The target was a DUF4180 domain-containing protein from Nocardiaceae.

Target sequence: MTTFQPTTKGDELMVYDDTGDPVEALDAIGATWGHEVAAVAIPISRLPPGFLDLSTGVAGEYLQKMVQYKVLIAIVGDISTEVGRSEPLAAFVRESNRGRHVWFVNTVDDVHARVA

Starting minibinder sequence: MEVEVKAFYKKDELINLLKFFKDQIEKKEIPTGDLEEFVDRLKRDVEAYFEKNGKEDEKIEKLLDKLQEAAKEGDQDNVHEALKEIIDFLED

Co-folded model of the target and the binder:
């Protein structure tokens, strides 16, 4: 289930709930069409299995599509355990959060704050 | 892995979705390798609209088959043509 939530700038945040099957990158991208979407907020539970294990290549492939189609993605959820176990993931999260292509945040409210 | 079908589109929302995809095709923004996945999603959205709104029509079914076959073949021009025909059908 997705919703479109207005931002303070007049565009929209596309928000996935945490219930359901993993969301494929191209399906998320296609769902933004016809909307002025500032970002897509996807809970970690809705990402493909292995996403947080960088050695699988799952995140790289997924996020490459988001960059290609110019979709800003915000991955929502507490991943502090995973970050604590993997320096490559920790570095990736830090670098991602400095940019404007992918964000790792704890809550949907955090996404609203960043796009404001 | 199947994408969860969202709430049903209103007719004008469905038309806007199709027009946006057609525009991306015109602008060459969609690599041939991505055509089939996007078209499969669009076909499901059109089918869901007609299922909710009552009438499967043989004409729209043929147009959707044409769209899907064009995408499977990687034929950008025929995908564009089929999209135009589906949009025209919906606007009629």
């Amino acid at each position: 289930m997705t919703t479109f939530q207005p931002t303070t700038k007049g565009d929209e945040l596309m928000v996935y709930d945490d219930t359901g099957d993993p969301v494929e990158a191209l399906d998320a991208i296609g769902a933004t069409w016809g909307h002025e979407v500032a970002a897509v907020a996807i809970p970690i539970s809705r990402l493909p299995p292995g996403f947080l294990d960088l050695s699988t290549g799952v995140a790289g492939e997924y996020l490459q599509k988001m960059v290609q189609y110019k979709v800003l993605i915000a991955i929502v959820g507490d991943i502090s355990t995973e970050v604590g176990r993997s320096e490559p993931l920790a570095a990736f999260v830090r670098e991602s959060n400095r940019g404007r292509h992918v964000w790792f945040v704890n809550t949907v409210d955090d996404v609203h704050a960043r796009v404001a | 892995m199947e994408v969860e079908v969202k709430a049903f589109y209103k007719k004008d929302e469905l038309i806007n979705l199709l027009k946006f995809f057609k525009d991306q095709i015109e602008k060459k923004e969609i690599p041939t390798g991505d055509l089939e996945e996007f078209v499969d999603r669009l076909k499901r959205d059109v089918e869901a609209y007609f299922e909710k709104n009552g009438k499967e029509d043989e004409k729209i079914e043929k147009l959707l088959d044409k769209l899907q076959e064009a995408a499977k073949e990687g034929d950008q021009d025929n995908v564009h043509e089929a999209l135009k025909e589906i949009i025209d059908f919906l606007e009629d």

All structures and binding changes described here were predicted by a computational model, not measured.

## Round 1: Phe21Tyr, Pro31Ala

The binder's Phe21, in helix 2, rested against target Trp33, while its loop residue Pro31 grazed target Gln68 and Tyr69. Following Phe21Tyr and Pro31Ala, predicted binding was reduced. No reliable pose emerged, so neither mutation could be singled out, and the starting design remained the baseline.

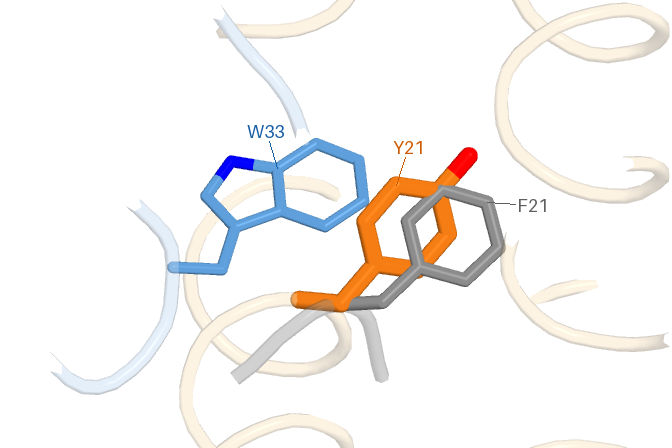
Phe21Tyr beside target Trp33, with the old side chain gray, the new one orange and target residues blue. Only one of the repeated predictions is pictured each time, with dashes for its possible hydrogen bonds; the text goes by what most predictions agree on, which may be fewer bonds.

## Round 2: Lys6Arg, Leu17Tyr, Asp34Phe

Lys6 brushed target Thr2, and Leu17 lay against target Trp33. Asp34, in helix 3, salt-bridged to target Lys65, hydrogen-bonded to target Tyr69 and packed against that ring and target Leu26. Together, the mutations appeared to disfavor binding in the model. The pose was uncertain, but phenylalanine could have supplied neither of the aspartate's polar interactions.

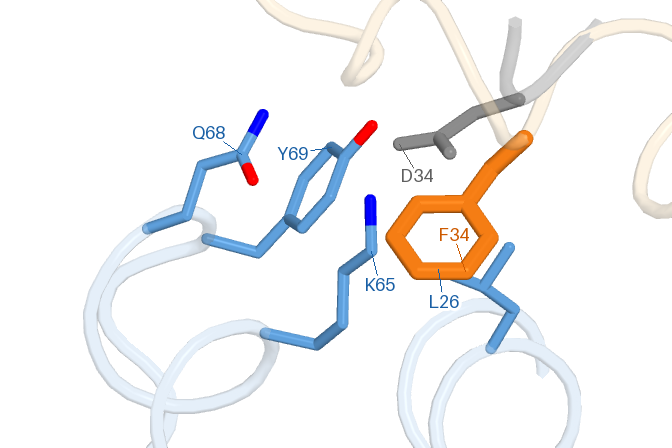
Asp34Phe laid onto the earlier pose, with target Leu26, Lys65, Gln68 and Tyr69.

## Round 3: Gly33Glu, Glu37His

In helix 3, Gly33 had no steady partner, while Glu37 touched target Leu26 and sat near the like-charged target Glu24. The variant was predicted to be affinity-enhancing and became the baseline. Glu33 formed a salt bridge with target Lys65; His37 kept the Leu26 contact and hydrogen-bonded to target Asp27. Both added attraction and relieved repulsion plausibly helped.

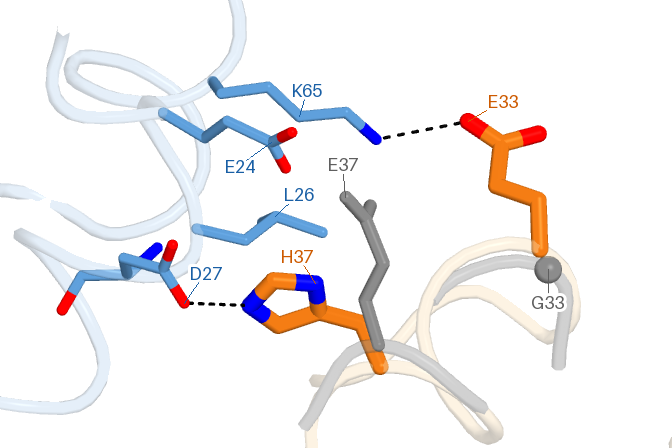
Glu37His and Gly33Glu with target Glu24, Leu26, Asp27 and Lys65.

## Round 4: Glu29Trp, His37Ile

Loop residue Glu29 skimmed target Tyr69, and His37 engaged target Leu26 and Asp27. This variant gave a large predicted loss of affinity. Trp29 made no closer contact, and Ile37 kept the packing but lost the hydrogen bond. That loss may have mattered, even though binder Arg44 gained a salt bridge to target Asp27.

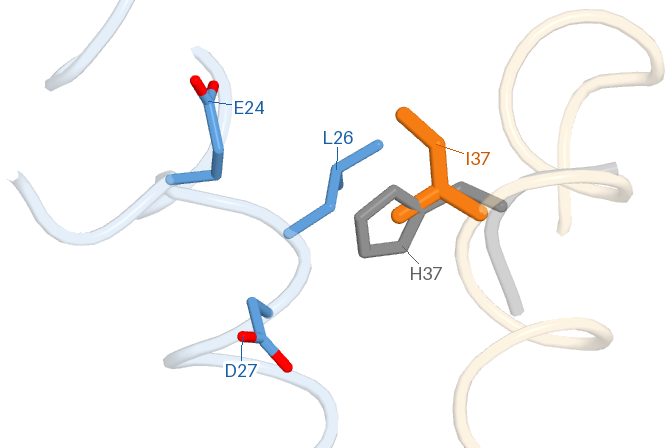
His37Ile with target Glu24, Leu26 and Asp27.

## Round 5: Lys6Arg, Phe20His, Glu29Trp

Lys6 now lacked a stable contact, Phe20 leaned on target Trp33, and Glu29 grazed target Tyr69. After these mutations, modelled binding was weaker. His20 still met Trp33, but neither Arg6 nor Trp29 held onto the target. Binder Glu33 also lost its bridge to target Lys65, a possible indirect cause.

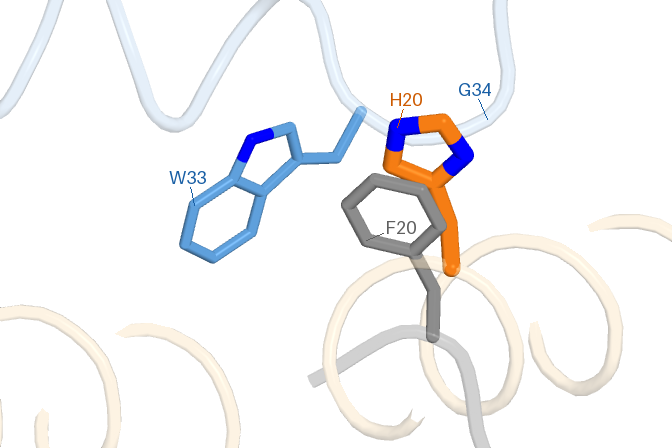
Phe20His with target Trp33 and Gly34.

## Round 6: Pro31Tyr, Asp34Trp, His37Ala

Pro31 packed against target Gln68, Asp34 held target Leu26, Lys65 and Tyr69, and His37 met target Leu26 and Asp27. In combination, the mutations appeared to disfavor predicted binding strongly. The binder adopted a different pose: Tyr31 hydrogen-bonded to target Glu24, Trp34 moved onto target Asp27 and Gly30, and Ala37 had no partner. The new contacts apparently could not replace the old polar anchors.

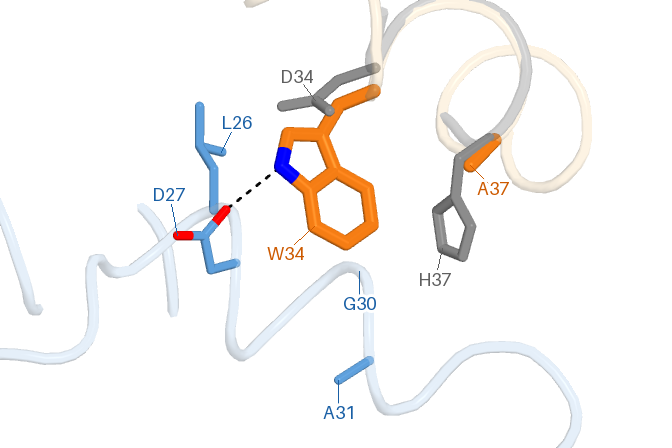
Asp34Trp and His37Ala with target Leu26, Asp27, Gly30 and Ala31, the old binder laid onto the new pose.

## Round 7: Glu33Phe, Asp34Arg

Both original acids paired with target Lys65, and Asp34 also contacted target Leu26 and Tyr69. The variant was classed as sharply affinity-lowering in the prediction, and could not be placed with confidence. Removing both negative charges and setting a positive one beside the lysine probably turned attraction into repulsion.

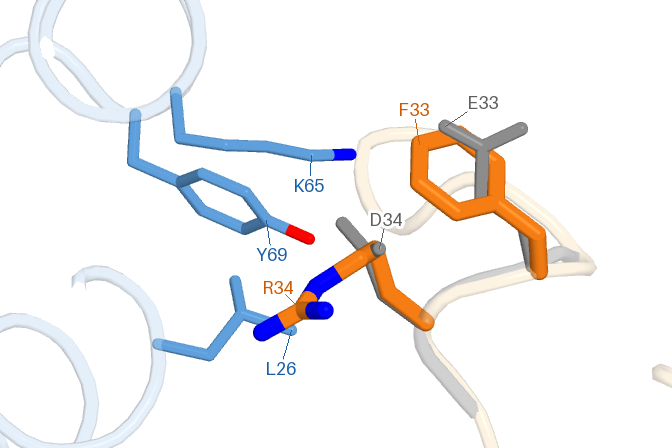
Asp34Arg and Glu33Phe laid onto the earlier pose, with target Leu26, Lys65 and Tyr69.

## Round 8: Leu17Val, Phe38Leu

Leu17 touched target Trp33, and Phe38, in helix 3, sat against target Leu26, Trp33 and Tyr69. Predicted affinity came out about level, and the baseline stayed. Val17 and Leu38 kept the same partners, suggesting that smaller hydrophobic side chains could cover this patch about as well.

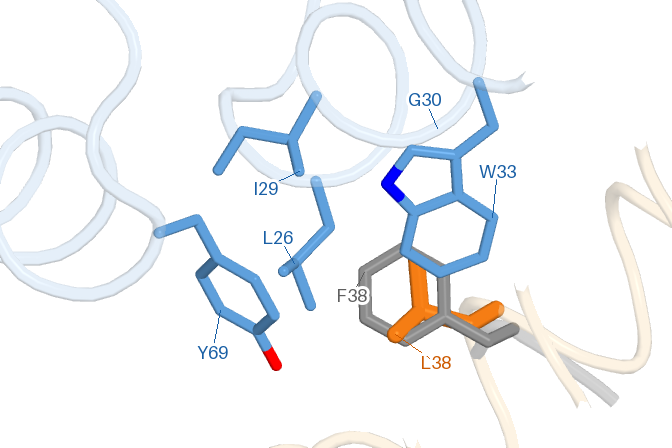
Phe38Leu with target Leu26, Ile29, Gly30, Trp33 and Tyr69.

## Round 9: Phe21Tyr, Glu29Met, Phe38Arg

Phe21 contacted target Trp33, Glu29 brushed target Tyr69, and Phe38 covered the target's hydrophobic patch. Following these mutations, predicted binding was greatly reduced, with no trustworthy pose. Burying arginine's charge among nonpolar groups was a likely cost, although Phe21Tyr had also featured in round 1's decline.

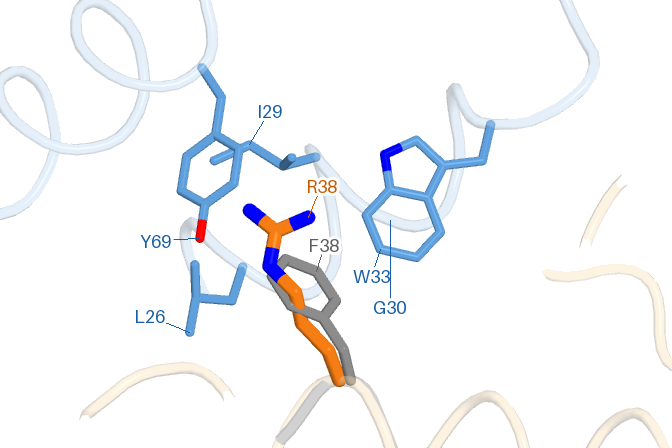
Phe38Arg laid onto the earlier pose, with target Leu26, Ile29, Gly30, Trp33 and Tyr69.

## Round 10: Lys6Arg, Asp34Thr

Lys6 had no steady contact, whereas Asp34 engaged target Leu26, Lys65 and Tyr69. The pair appeared strongly unfavorable for modelled binding, and the placement was unreliable. Threonine is small and polar but uncharged, so the common thread among replacements for Asp34 seemed to be the missing carboxylate rather than bulk.

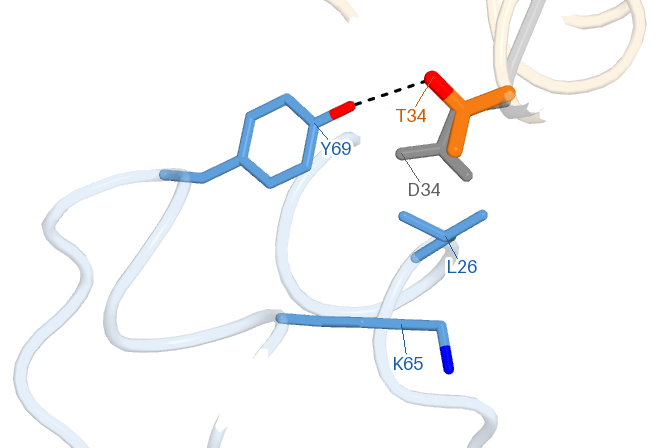
Asp34Thr with target Leu26, Lys65 and Tyr69.

## Round 11: Asn16Lys, Phe38Tyr

Asn16, in helix 2, had no lasting target contact, while Phe38 packed against target Leu26, Trp33 and Tyr69. The variant was computed to be affinity-enhancing and became the baseline. Tyr38 preserved that packing and added a hydrogen bond to the backbone of target Leu26. Since Lys16 found no partner, the new hydroxyl was the likelier contributor.

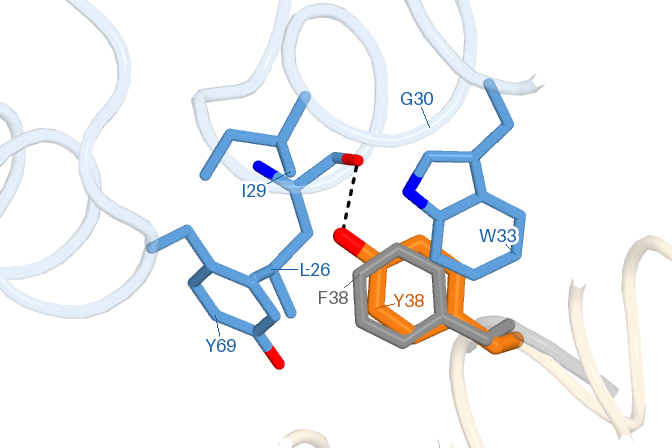
Phe38Tyr with target Leu26, Ile29, Gly30, Trp33 and Tyr69.

## Round 12: Asp45Arg

Asp45, farther along helix 3, made no steady contact with the target. Mutating it gave a predicted affinity gain, which was carried forward. Arg45 had no partner either, but binder Arg41, a helical turn away, gained salt bridges to target Glu24 and Asp27. Removing a neighboring acid may have freed Arg41 to face them.

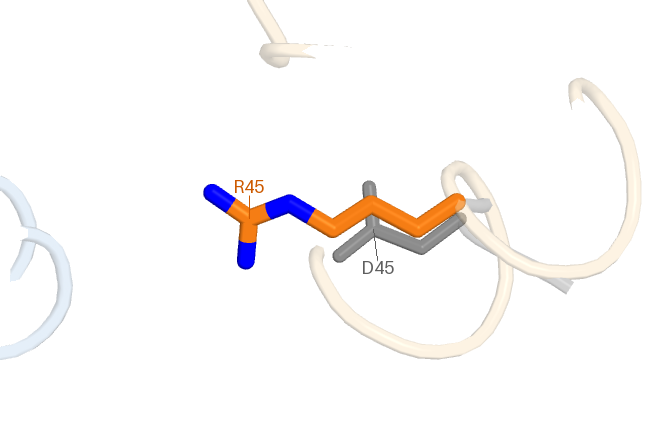
Asp45Arg, with no target residue close enough to be drawn.

## Round 13: Ile30Met, His37Lys, Arg41Lys

Loop residue Ile30 rested on target Trp33, His37 met target Leu26 and Asp27, and Arg41 bridged target Glu24 and Asp27. After these mutations, predicted binding fell steeply, and no dependable pose remained. Lysines suited the acidic patch in charge, so shape and hydrogen-bond geometry may have mattered, though Met30 could also have been responsible.

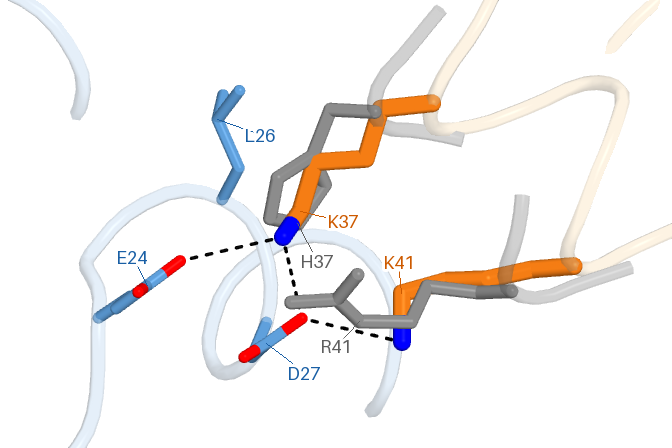
His37Lys and Arg41Lys with target Glu24, Leu26 and Asp27.

## Round 14: Phe20Ala, Glu29Lys, Pro31Leu

Phe20 lay against target Trp33, while Glu29 grazed target Tyr69 and Pro31 packed on it. Together, the mutations appeared to favor predicted binding, giving a new baseline. Leu31 contacted target Gln68 and Tyr69 and made a backbone hydrogen bond to the latter, while Lys29 still only grazed it. Ala20 kept touching target Trp33, joined by binder Gln24, although binder Tyr38 lost contact with Tyr69. A better-seated loop was a plausible explanation, but no mutation was isolated.

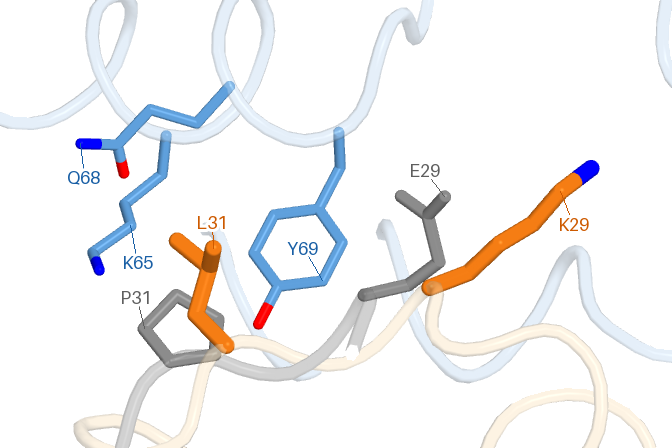
Pro31Leu and Glu29Lys with target Lys65, Gln68 and Tyr69.

## Round 15: Arg41Val

Arg41 formed salt bridges with target Glu24 and Asp27. The valine variant was predicted to be affinity-lowering. Short and uncharged, Val41 merely brushed Asp27, so this single mutation gave direct support for the value of arginine's charge and reach.

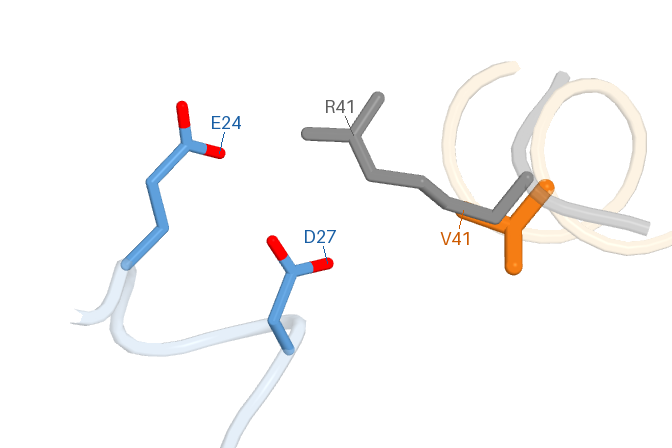
Arg41Val with target Glu24 and Asp27.

## Round 16: Lys22Arg, Arg41Val

Lys22, in helix 2, had no stable partner, and Arg41 paired with target Glu24 and Asp27. The result was a predicted loss of affinity. Arg22 made no steady contact and Val41 again only skimmed Asp27, so the missing salt bridges probably explained it.

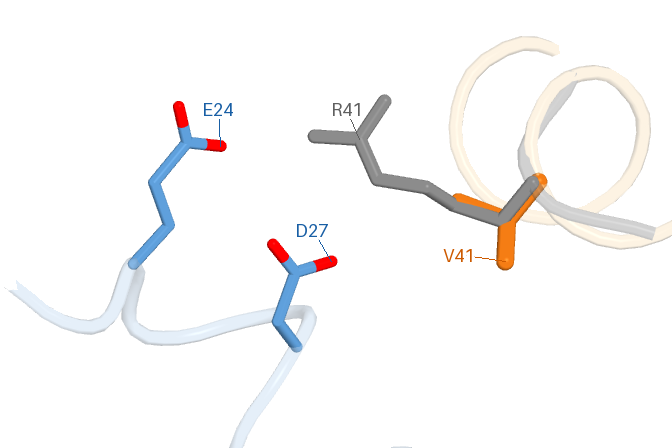
Arg41Val beside target Glu24 and Asp27.

## Round 17: Asp12Lys, Glu13Gln

Neither helix 2 acid had a steady target contact. Following their mutation, predicted binding was essentially unaltered, and the baseline stayed. Lys12 and Gln13 found no partners either, suggesting that making the binder more positive did little at these positions.

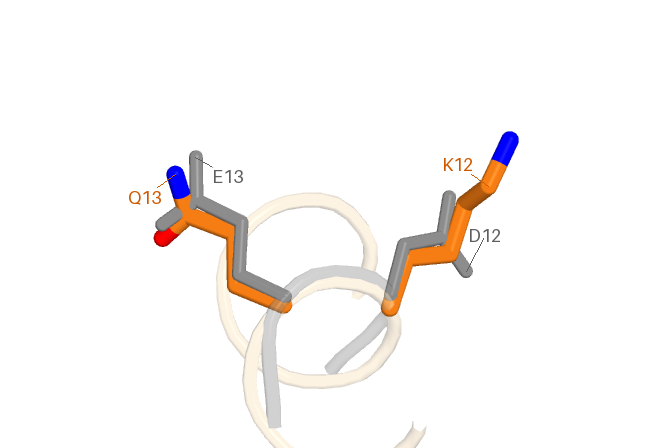
Asp12Lys and Glu13Gln, with no target residue near enough to be drawn.

## Round 18: Val3Ile, Tyr38Leu

Val3, in helix 1, had no steady partner; Tyr38 hydrogen-bonded to the target's Leu26 backbone and packed against target Leu26, Gly30 and Trp33. The pair appeared to disfavor binding strongly in the model. Ile3 grazed target Met1, and Leu38 lost the hydrogen bond and the Gly30 contact. Extra packing by binder Asp34 on target Lys65 and binder Arg41 on target Asp27 did not compensate. Leucine had roughly matched phenylalanine in round 8, so tyrosine's hydroxyl was probably the important loss.

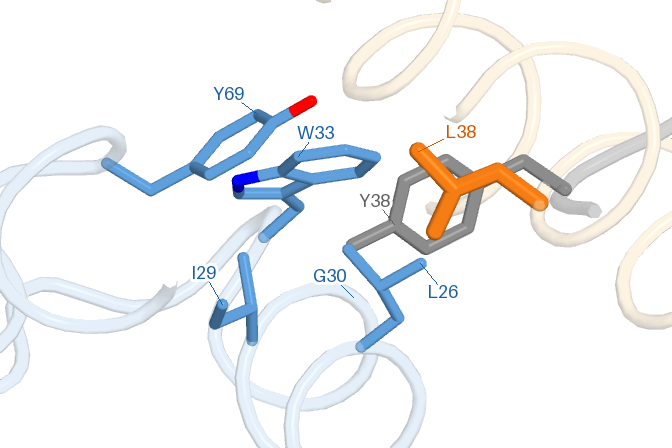
Tyr38Leu with target Leu26, Ile29, Gly30, Trp33 and Tyr69.

## The final design

The best design came from round 14 and carried Asn16Lys, Phe20Ala, Glu29Lys, Pro31Leu, Gly33Glu, Glu37His, Phe38Tyr and Asp45Arg. Its interface was modelled with confidence, and its predicted binding was far better than at the start.

Final sequence: MEVEVKAFYKKDELIKLLKAFKDQIEKKKILTEDLEHYVDRLKRRVEAYFEKNGKEDEKIEKLLDKLQEAAKEGDQDNVHEALKEIIDFLED

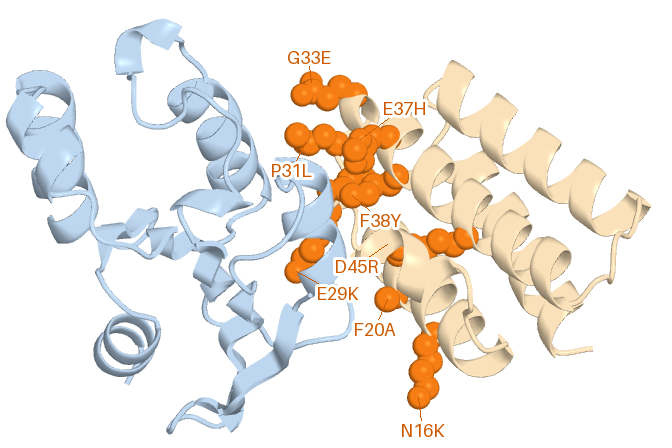
The final complex, with the target pale blue, the binder pale orange and side chains that differ from the start as orange spheres.

## What this target wants

The predictions favored a binder whose helix 3 matched charges on either side of a hydrophobic patch. Acids at binder positions 33 and 34 met target Lys65, with Asp34 also hydrogen-bonding to target Tyr69. His37 and Arg41 addressed the target's acidic Glu24 and Asp27 patch, helped indirectly by arginine rather than aspartate at binder position 45. Between these sites, Tyr38 combined hydrophobic packing with a hydrogen bond to the target's Leu26 backbone.

Binder Phe21 and Ile30 supplied nonpolar cover for target Trp33, while alanine sufficed at position 20. Leucine at binder position 31 suited target Gln68 and Tyr69. Binder Glu2 also contacted target Met1 but was never varied.

The predictions argued against removing the acid at binder position 34, placing an acid or a purely hydrophobic residue at 37, putting a charge at 38 or giving up its hydroxyl, and shortening Arg41. Apart from Arg41Val and Asp45Arg, these preferences were inferred from mutations made in combination.